Interviewer: What surface does this minibinder cover on its target, a bacterial acetyltransferase?

Designer: A patch made mostly of loops, where valines, an isoleucine and a proline lie beside asparagines and lysines. All structures and binding outcomes here are computed predictions, not measurements.

Interviewer: The target sequence is: MYLFSHRFCACGNNVIFHPFDLFSYSTISINDDVYIGPGAKFSASESSITIGNKVMFGPNVTIMGGDHNISVVGCYMYDVKEKLPENDLPIVIEDDVWVGCNVVILKGVTIGRGAVVAAGSVVIKSVEPYSIVGGVPAKKISQRFTDAEIIEHEKILGIN

The 77-residue starting binder is: SDYTEEELERVAAAFFGQFLNALEKYISQGDYGMVGMTHRQYQELIEGSELSRDMIRRGLNELLERLEAFLEELAAQ

A model of the two together, with the target as the first chain:
């Protein structure tokens, strides 16, 4: 459908993205019905980004699947070539997630099914399903549904 | 707090990097209404954040230095 969609590791149907934004294409897998707002920077060159179904990203969202080894005494960080196991960790965005504009998501984070991430947040820890999180660092603010409503929601949609 | 100082340092770097990116985008577009809104949004996020005063001071100083360089480049065009 879109120019460059074949460059992704996997790309489902009805995926809207801006082809000249910054993507580490070969490490990114996207499912169906995904909207990625302009100004995206999704980088996981030595890990992976997996995006589920029915996901929406606002403008200027950054996802970073890696960082640098800062722990070597006696070396400038630029000169350190060895990465620690925790420097590159996968990121997973589950189904039915909404990520607000200007959000940053860092290595090793799973955004649980049905979660909402408030605009401007910095997420460094995984987000529980159906949570609404926000802030710097992001923390749980509330939950989209009562527990009974989650059960009904997922029953209607054929989940669980 | 559930966050180590090292984790908060990385959060600070990510936050101020993203703030600079947003400012540069809206300035390049000439959208000074959005520049103002972006600045207010990030002020509120800073005030509610778990970042230390020292992290904030260092982040703002770095952001301002880089923003000045960016503005000088635009003026040279």
């Amino acid at each position: 459908m879109y120019l460059f969609s074949h460059r992704f590791c996997a790309c489902g149907n009805n995926v809207i993205f801006h082809p000249f934004d910054l993507f580490s294409y070969s490490t990114i897998s996207i499912n169906d019905d995904v909207y990625i707002g302009p100004g995206a920077k999704f980088s996981a060159s030595e890990s992976s980004i997996t995006i589920g179904n029915k996901v929406m990203f606002g403008p200027n969202v950054t996802i970073m699947g890696g960082d640098h080894n800062i722990s070597v005494v006696g070396c400038y960080m630029y000169d350190v070539k060895e990465k620690l196991p925790e420097n590159d960790l996968p990121i997973v965005i589950e189904d039915d997630v909404w990520v607000g504009c200007n959000v940053v998501i860092l290595k090793g984070v799973t955004i649980g099914r049905g979660a909402v991430v408030a605009a401007g947040s910095v997420v460094i820890k995984s987000v529980e399903p159906y949570s609404i999180v926000g802030g710097v660092p992001a923390k749980k603010i509330s939950q989209r549904f009562t527990d009974a409503e989650i059960i009904e929601h997922e029953k209607i949609l054929g989940i669980n | 707090s559930d966050y180590t100082e090292e984790e908060l340092e990385r959060v600070a770097a990510a936050f101020f990097g993203q703030f600079l990116n947003a400012l540069e985008k809206y300035i390049s577009q000439g959208d000074y209404g959005m520049v103002g809104m972006t600045h207010r949004q990030y002020q509120e996020l800073i005030e509610g954040s778990e970042l230390s005063r020292d992290m904030i001071r260092r982040g703002l100083n770095e952001l301002l230095e880089r923003l000045e360089a960016f503005l000088e480049e635009l003026a040279a065009q």

Each variant is compared with the reference, the best design so far. Is N21Q an improvement?

Designer: No, a large predicted regression. Asn21, on the binder's first helix, only grazes target Lys41. Glutamine keeps the amide and adds a methylene, yet the variant has no reliable placement on the target. That faint original contact doesn't explain so large an effect.

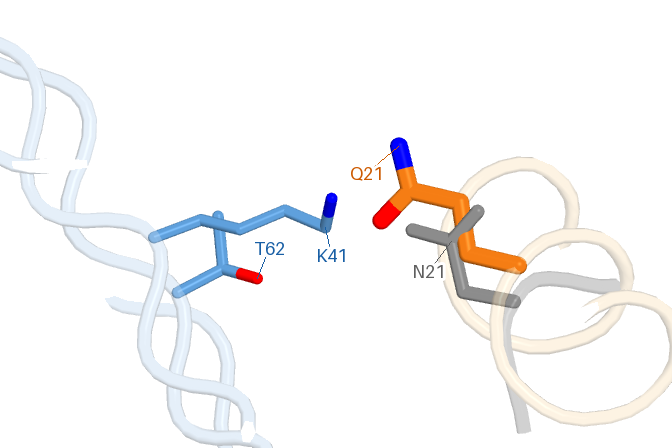
N21Q near target Lys41 and Thr62, with the old side chain gray, the new one orange and target residues blue. These views use one predicted model apiece and draw its polar contacts as dashes; the text follows the consensus of the predictions, so the two can differ.

Interviewer: Good or bad for binding: L45A?

Designer: Very bad, by prediction. Leu45, on the binder's second helix, rests against target Gly120 and Val136. With alanine, no convincing complex emerges. A methyl group is probably too short to cover that nonpolar spot.

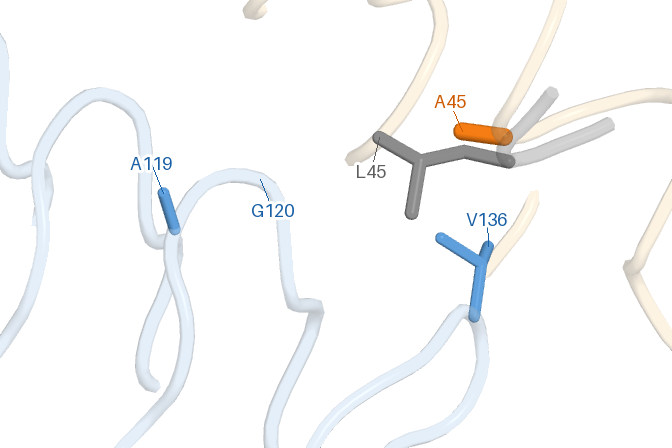
L45A with target Ala119, Gly120 and Val136.

Interviewer: Tighter or looser after Y3I?

Designer: Much looser, as modelled. Tyr3, in the binder's opening loop, lies against target Ile124, Lys125 and Pro137 and hydrogen-bonds to the backbone of Ala138. The variant's position is uncertain. Isoleucine is hydrophobic but has neither the broad ring nor the hydroxyl, and both may matter.

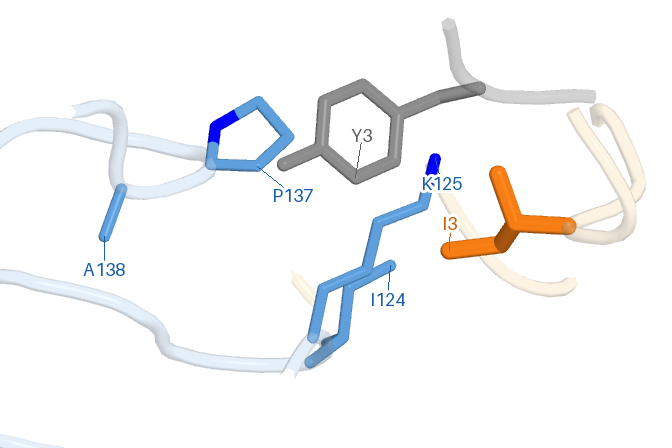
Y3I overlaid on the reference pose, with target Ile124, Lys125, Pro137 and Ala138.

Interviewer: Does L8V gain or lose affinity?

Designer: It loses a great deal of predicted affinity. Leu8, on the binder's first helix, meets target Pro137, and the valine variant finds no dependable fit. Valine is shorter and less comfortable in a helix, so either reach or helix stability could suffer.

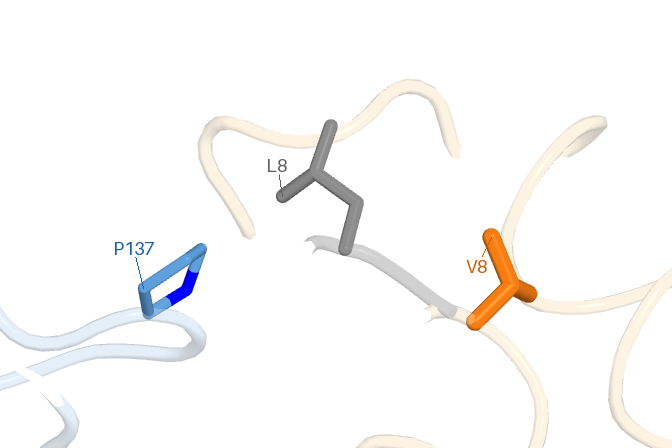
L8V overlaid on the reference pose, with target Pro137.

Interviewer: Does E50K improve binding?

Designer: No, the prediction is a severe regression. The binder's loop residue Glu50 makes a backbone-to-backbone hydrogen bond with target Val136, touches Pro137 and forms a salt bridge with Lys139. Lysine would turn that attraction into repulsion, which plausibly explains why no clear binding arrangement appears.

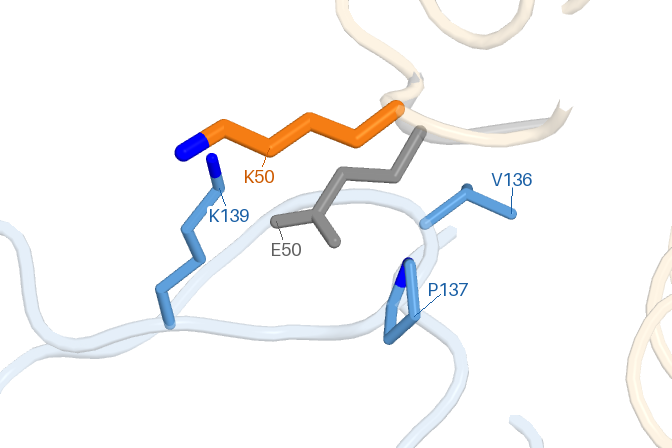
E50K overlaid on the reference pose, with target Val136, Pro137 and Lys139.

Interviewer: Is E7Y good or bad?

Designer: Very bad for computed binding. Glu7, on the binder's first helix, leans on target Ile124. An aromatic ring might seem a natural partner for isoleucine, but the variant can't be placed with confidence. Added bulk or lost charge could be responsible.

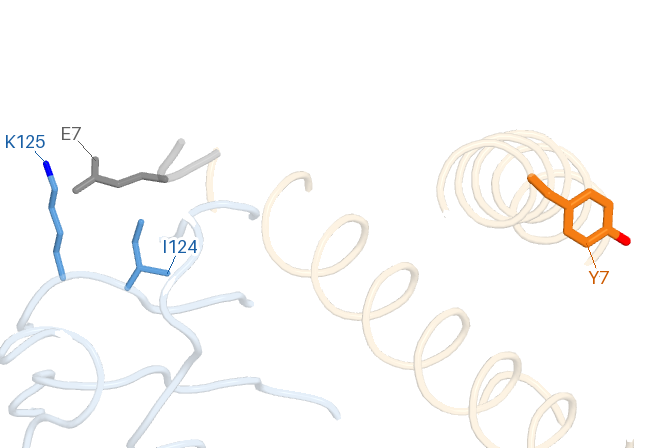
E7Y overlaid on the reference pose, with target Ile124 and Lys125.

Interviewer: Does F15H make binding tighter or looser?

Designer: Far looser, in the prediction. Phe15, on the binder's first helix, covers target Val122 and Val136, whereas histidine leaves the complex ill-defined. Those valine side chains offer no hydrogen-bond partners, so a smaller, polar ring probably suits them poorly.

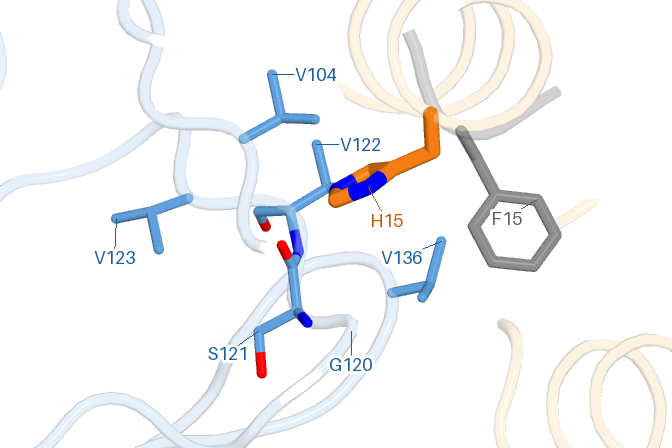
F15H overlaid on the reference pose, with target residues including Val104, Val122 and Val136.

Interviewer: Is affinity gained or lost with M37E?

Designer: Predicted affinity is gained, and this variant becomes the reference. Position 37 is on the binder's second helix, where neither methionine nor glutamate makes lasting contact with the target. The contacts don't explain the gain, though an effect on the binder's own fold or charge is possible.

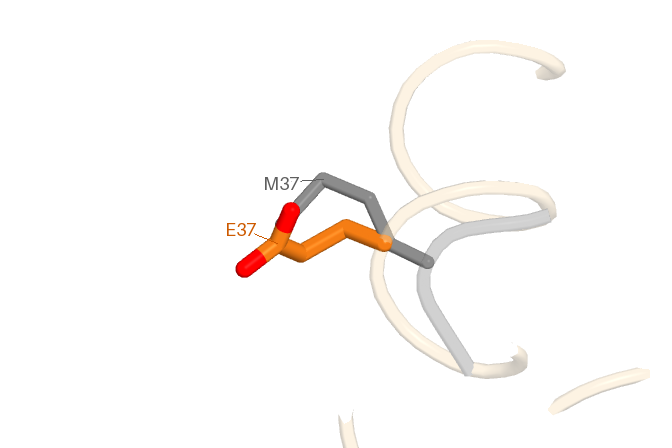
M37E, with no target residue close enough to be drawn.

Interviewer: With M37E in place, is F19R an improvement?

Designer: No, a predicted regression. Phe19, on the binder's first helix, has no consistent target partner, while arginine hydrogen-bonds to the backbone of target Asn102. Binder Tyr26 also gains a hydrogen bond to that asparagine, and binder Leu45 reaches target Gly135. But binder Gln18 loses its bond to target Thr62, and binder Lys25 gives up its bond and packing with target Asn60, touching Gly39 instead. The new contacts seem not to repay the disturbance.

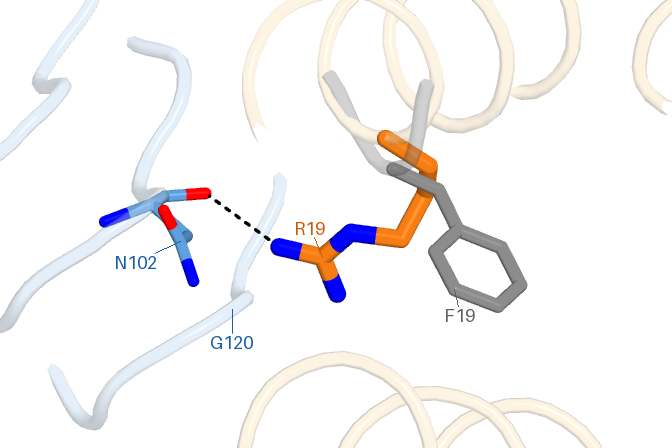
F19R with target Asn102 and Gly120.

Interviewer: Good or bad: A22V?

Designer: Very good, by prediction, and it joins M37E in the reference. Ala22, on the binder's first helix, only brushes target Asn102, while valine nestles against both Asn60 and Asn102. Binder Gln18 also gains a hydrogen bond to the backbone of target Asn102, and binder Asn21 settles against target Lys41. The extra methyl groups probably fill a gap and steady the neighbours. Even polar residues offer surfaces for close packing.

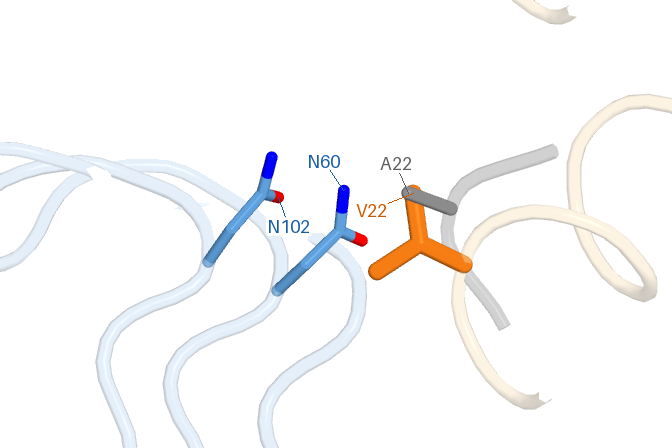
A22V with target Asn60 and Asn102.

Interviewer: Tighter or looser with Q43R?

Designer: Tighter, as computed, so the reference takes on this mutation too. Neither glutamine nor arginine at this position on the binder's second helix holds a contact with the target, so direct interactions don't account for the gain.

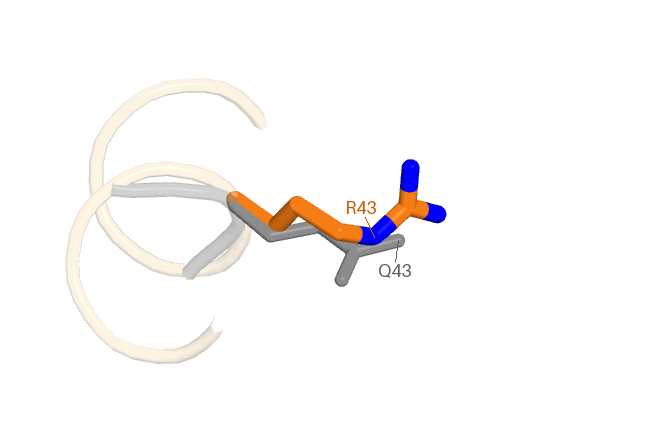
Q43R, with no target residue near enough to be shown.

Interviewer: Does Q18G gain or lose affinity against that reference?

Designer: It loses predicted affinity. Gln18, on the binder's first helix, hydrogen-bonds to target Thr62 and the backbones of Asn60 and Asn102, and lies against Asn102 and Val104. Glycine keeps none of this. Losing the side chain is the likely cause, and glycine's flexibility may also weaken the helix.

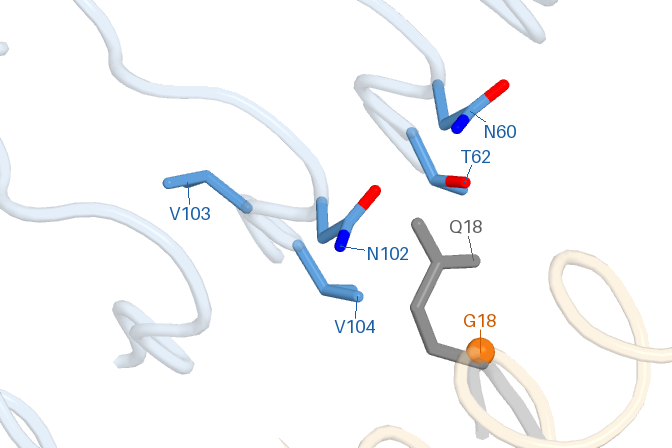
Q18G with target Asn60, Thr62, Asn102, Val103 and Val104.

Interviewer: Does Y3N represent an improvement?

Designer: No, modelled binding regresses. Asparagine hydrogen-bonds to target Lys125 but gives up tyrosine's packing and its bond to target Ala138. Binder Asp2 also loses its backbone hydrogen bond to target Lys125, and binder Glu7 and Arg10 come away from target Ile124. The tyrosine appears to hold this end of the interface together.

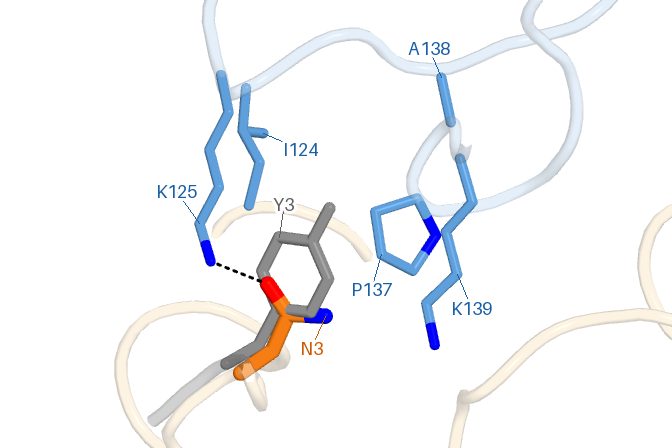
Y3N with target Ile124, Lys125, Pro137, Ala138 and Lys139.

Interviewer: Is F15V good or bad for binding?

Designer: Bad, according to the prediction. Valine still touches target Val122 and Val136, and binder Ala14 now reaches that same Val122. However, binder Tyr42 parts from target Asn102, and binder Leu51 from target Val136. Taken with histidine, this suggests that the position needs bulk as well as nonpolar character.

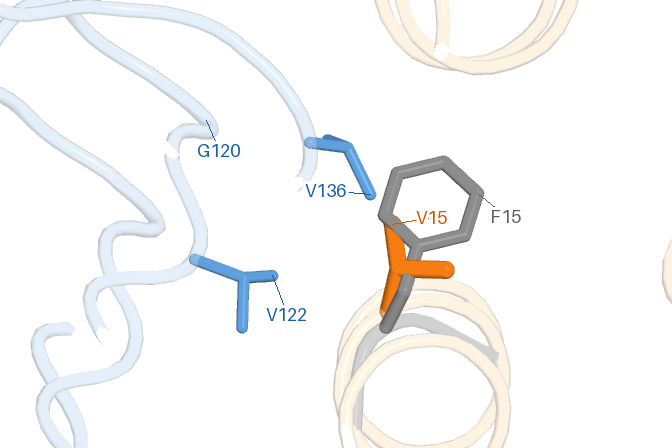
F15V with target Gly120, Val122 and Val136.

Interviewer: Tighter or looser after Y3A?

Designer: Looser, as modelled. Alanine only skims target Ile124 and Lys125. Again binder Asp2 loses its bond to target Lys125, and binder Arg10 its contact with target Ile124. Isoleucine, asparagine and alanine all fall short, which points to tyrosine's combination of ring and hydroxyl. Isoleucine is judged against an earlier reference, so its larger drop isn't directly comparable.

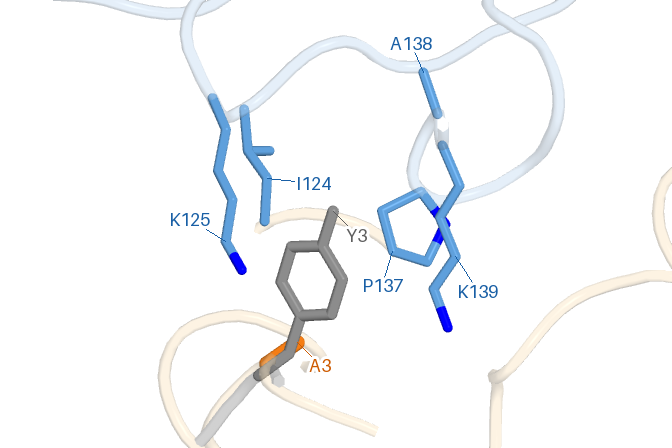
Y3A with target Ile124, Lys125, Pro137, Ala138 and Lys139.

Interviewer: Does affinity rise or fall with L51F?

Designer: It is predicted to fall. Leu51, in a binder loop, sits against target Val136, and so does phenylalanine. The ring may fit less neatly, but the unchanged contact leaves the cause open.

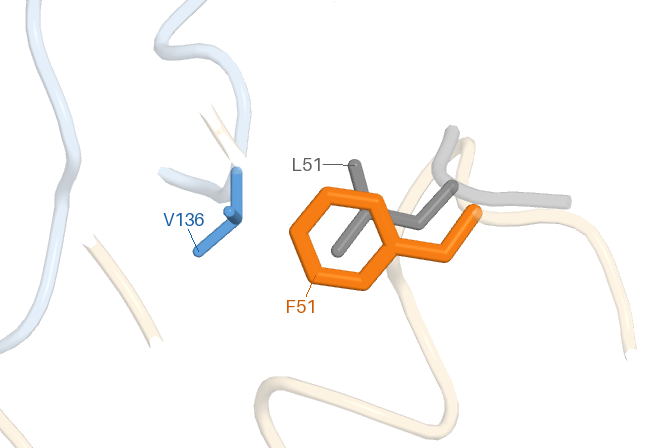
L51F with target Val136.

Interviewer: Is E7I an improvement?

Designer: No, a large computed regression. Where binder Glu7 rests on target Ile124, isoleucine yields no trustworthy bound arrangement. Tyrosine and isoleucine differ in shape, but both replace a flexible, charged side chain, so those properties may matter more here than added hydrophobic surface.

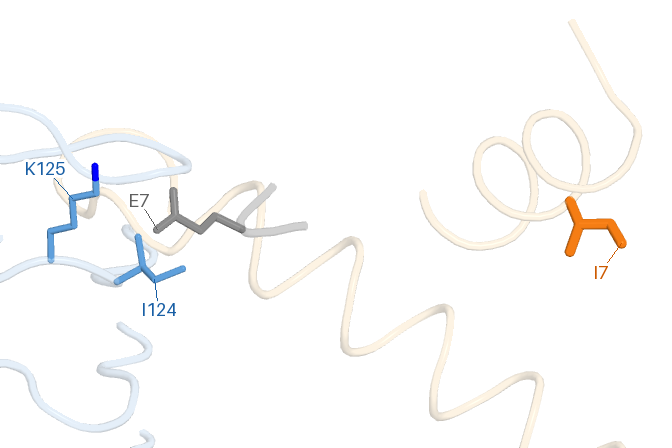
E7I overlaid on the reference pose, with target Ile124 and Lys125.

Interviewer: Which design comes out best overall?

Designer: M37E/A22V/Q43R, which is predicted to bind far better than the start and has a confidently modelled interface. Its sequence is: SDYTEEELERVAAAFFGQFLNVLEKYISQGDYGMVGETHRQYRELIEGSELSRDMIRRGLNELLERLEAFLEELAAQ

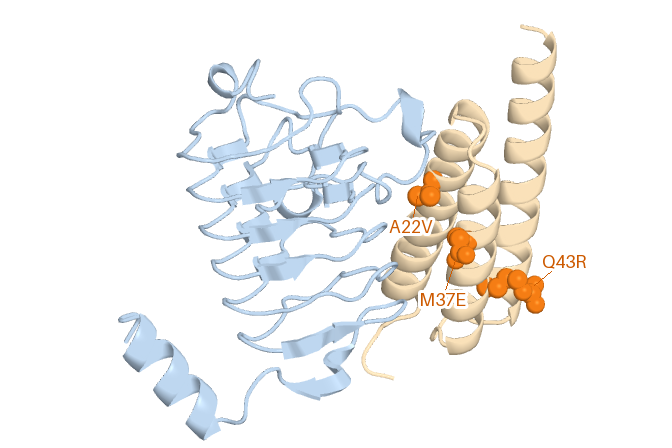
The whole final complex, with the target pale blue, the binder pale orange and the side chains changed by M37E/A22V/Q43R as orange spheres.

Interviewer: What does this target want from a binder?

Designer: The predictions favor well-fitted nonpolar cover over target Val122, Ile124, Val136 and Pro137. On the binder, that means tyrosine at 3, phenylalanine at 15 and leucines at 8, 45 and 51. Binder Val11 lies on the same patch, though no variant tests it.

Around that patch, they favor binder Gln18 for hydrogen bonds, a compact valine at 22 against target Asn60 and Asn102, and an acidic residue at 50 facing target Lys139. They also favor keeping binder Glu7 and Asn21, while Glu37 and Arg43 help without persistent target contact.

They argue against shrinking the binder's hydrophobic anchors or making them polar, stripping the side chain from 18, and reversing the charge at 50. Nor do they reward bulk or new contacts for their own sake: tyrosine or isoleucine at 7, arginine at 19, glutamine at 21 and phenylalanine at 51 all weaken predicted binding.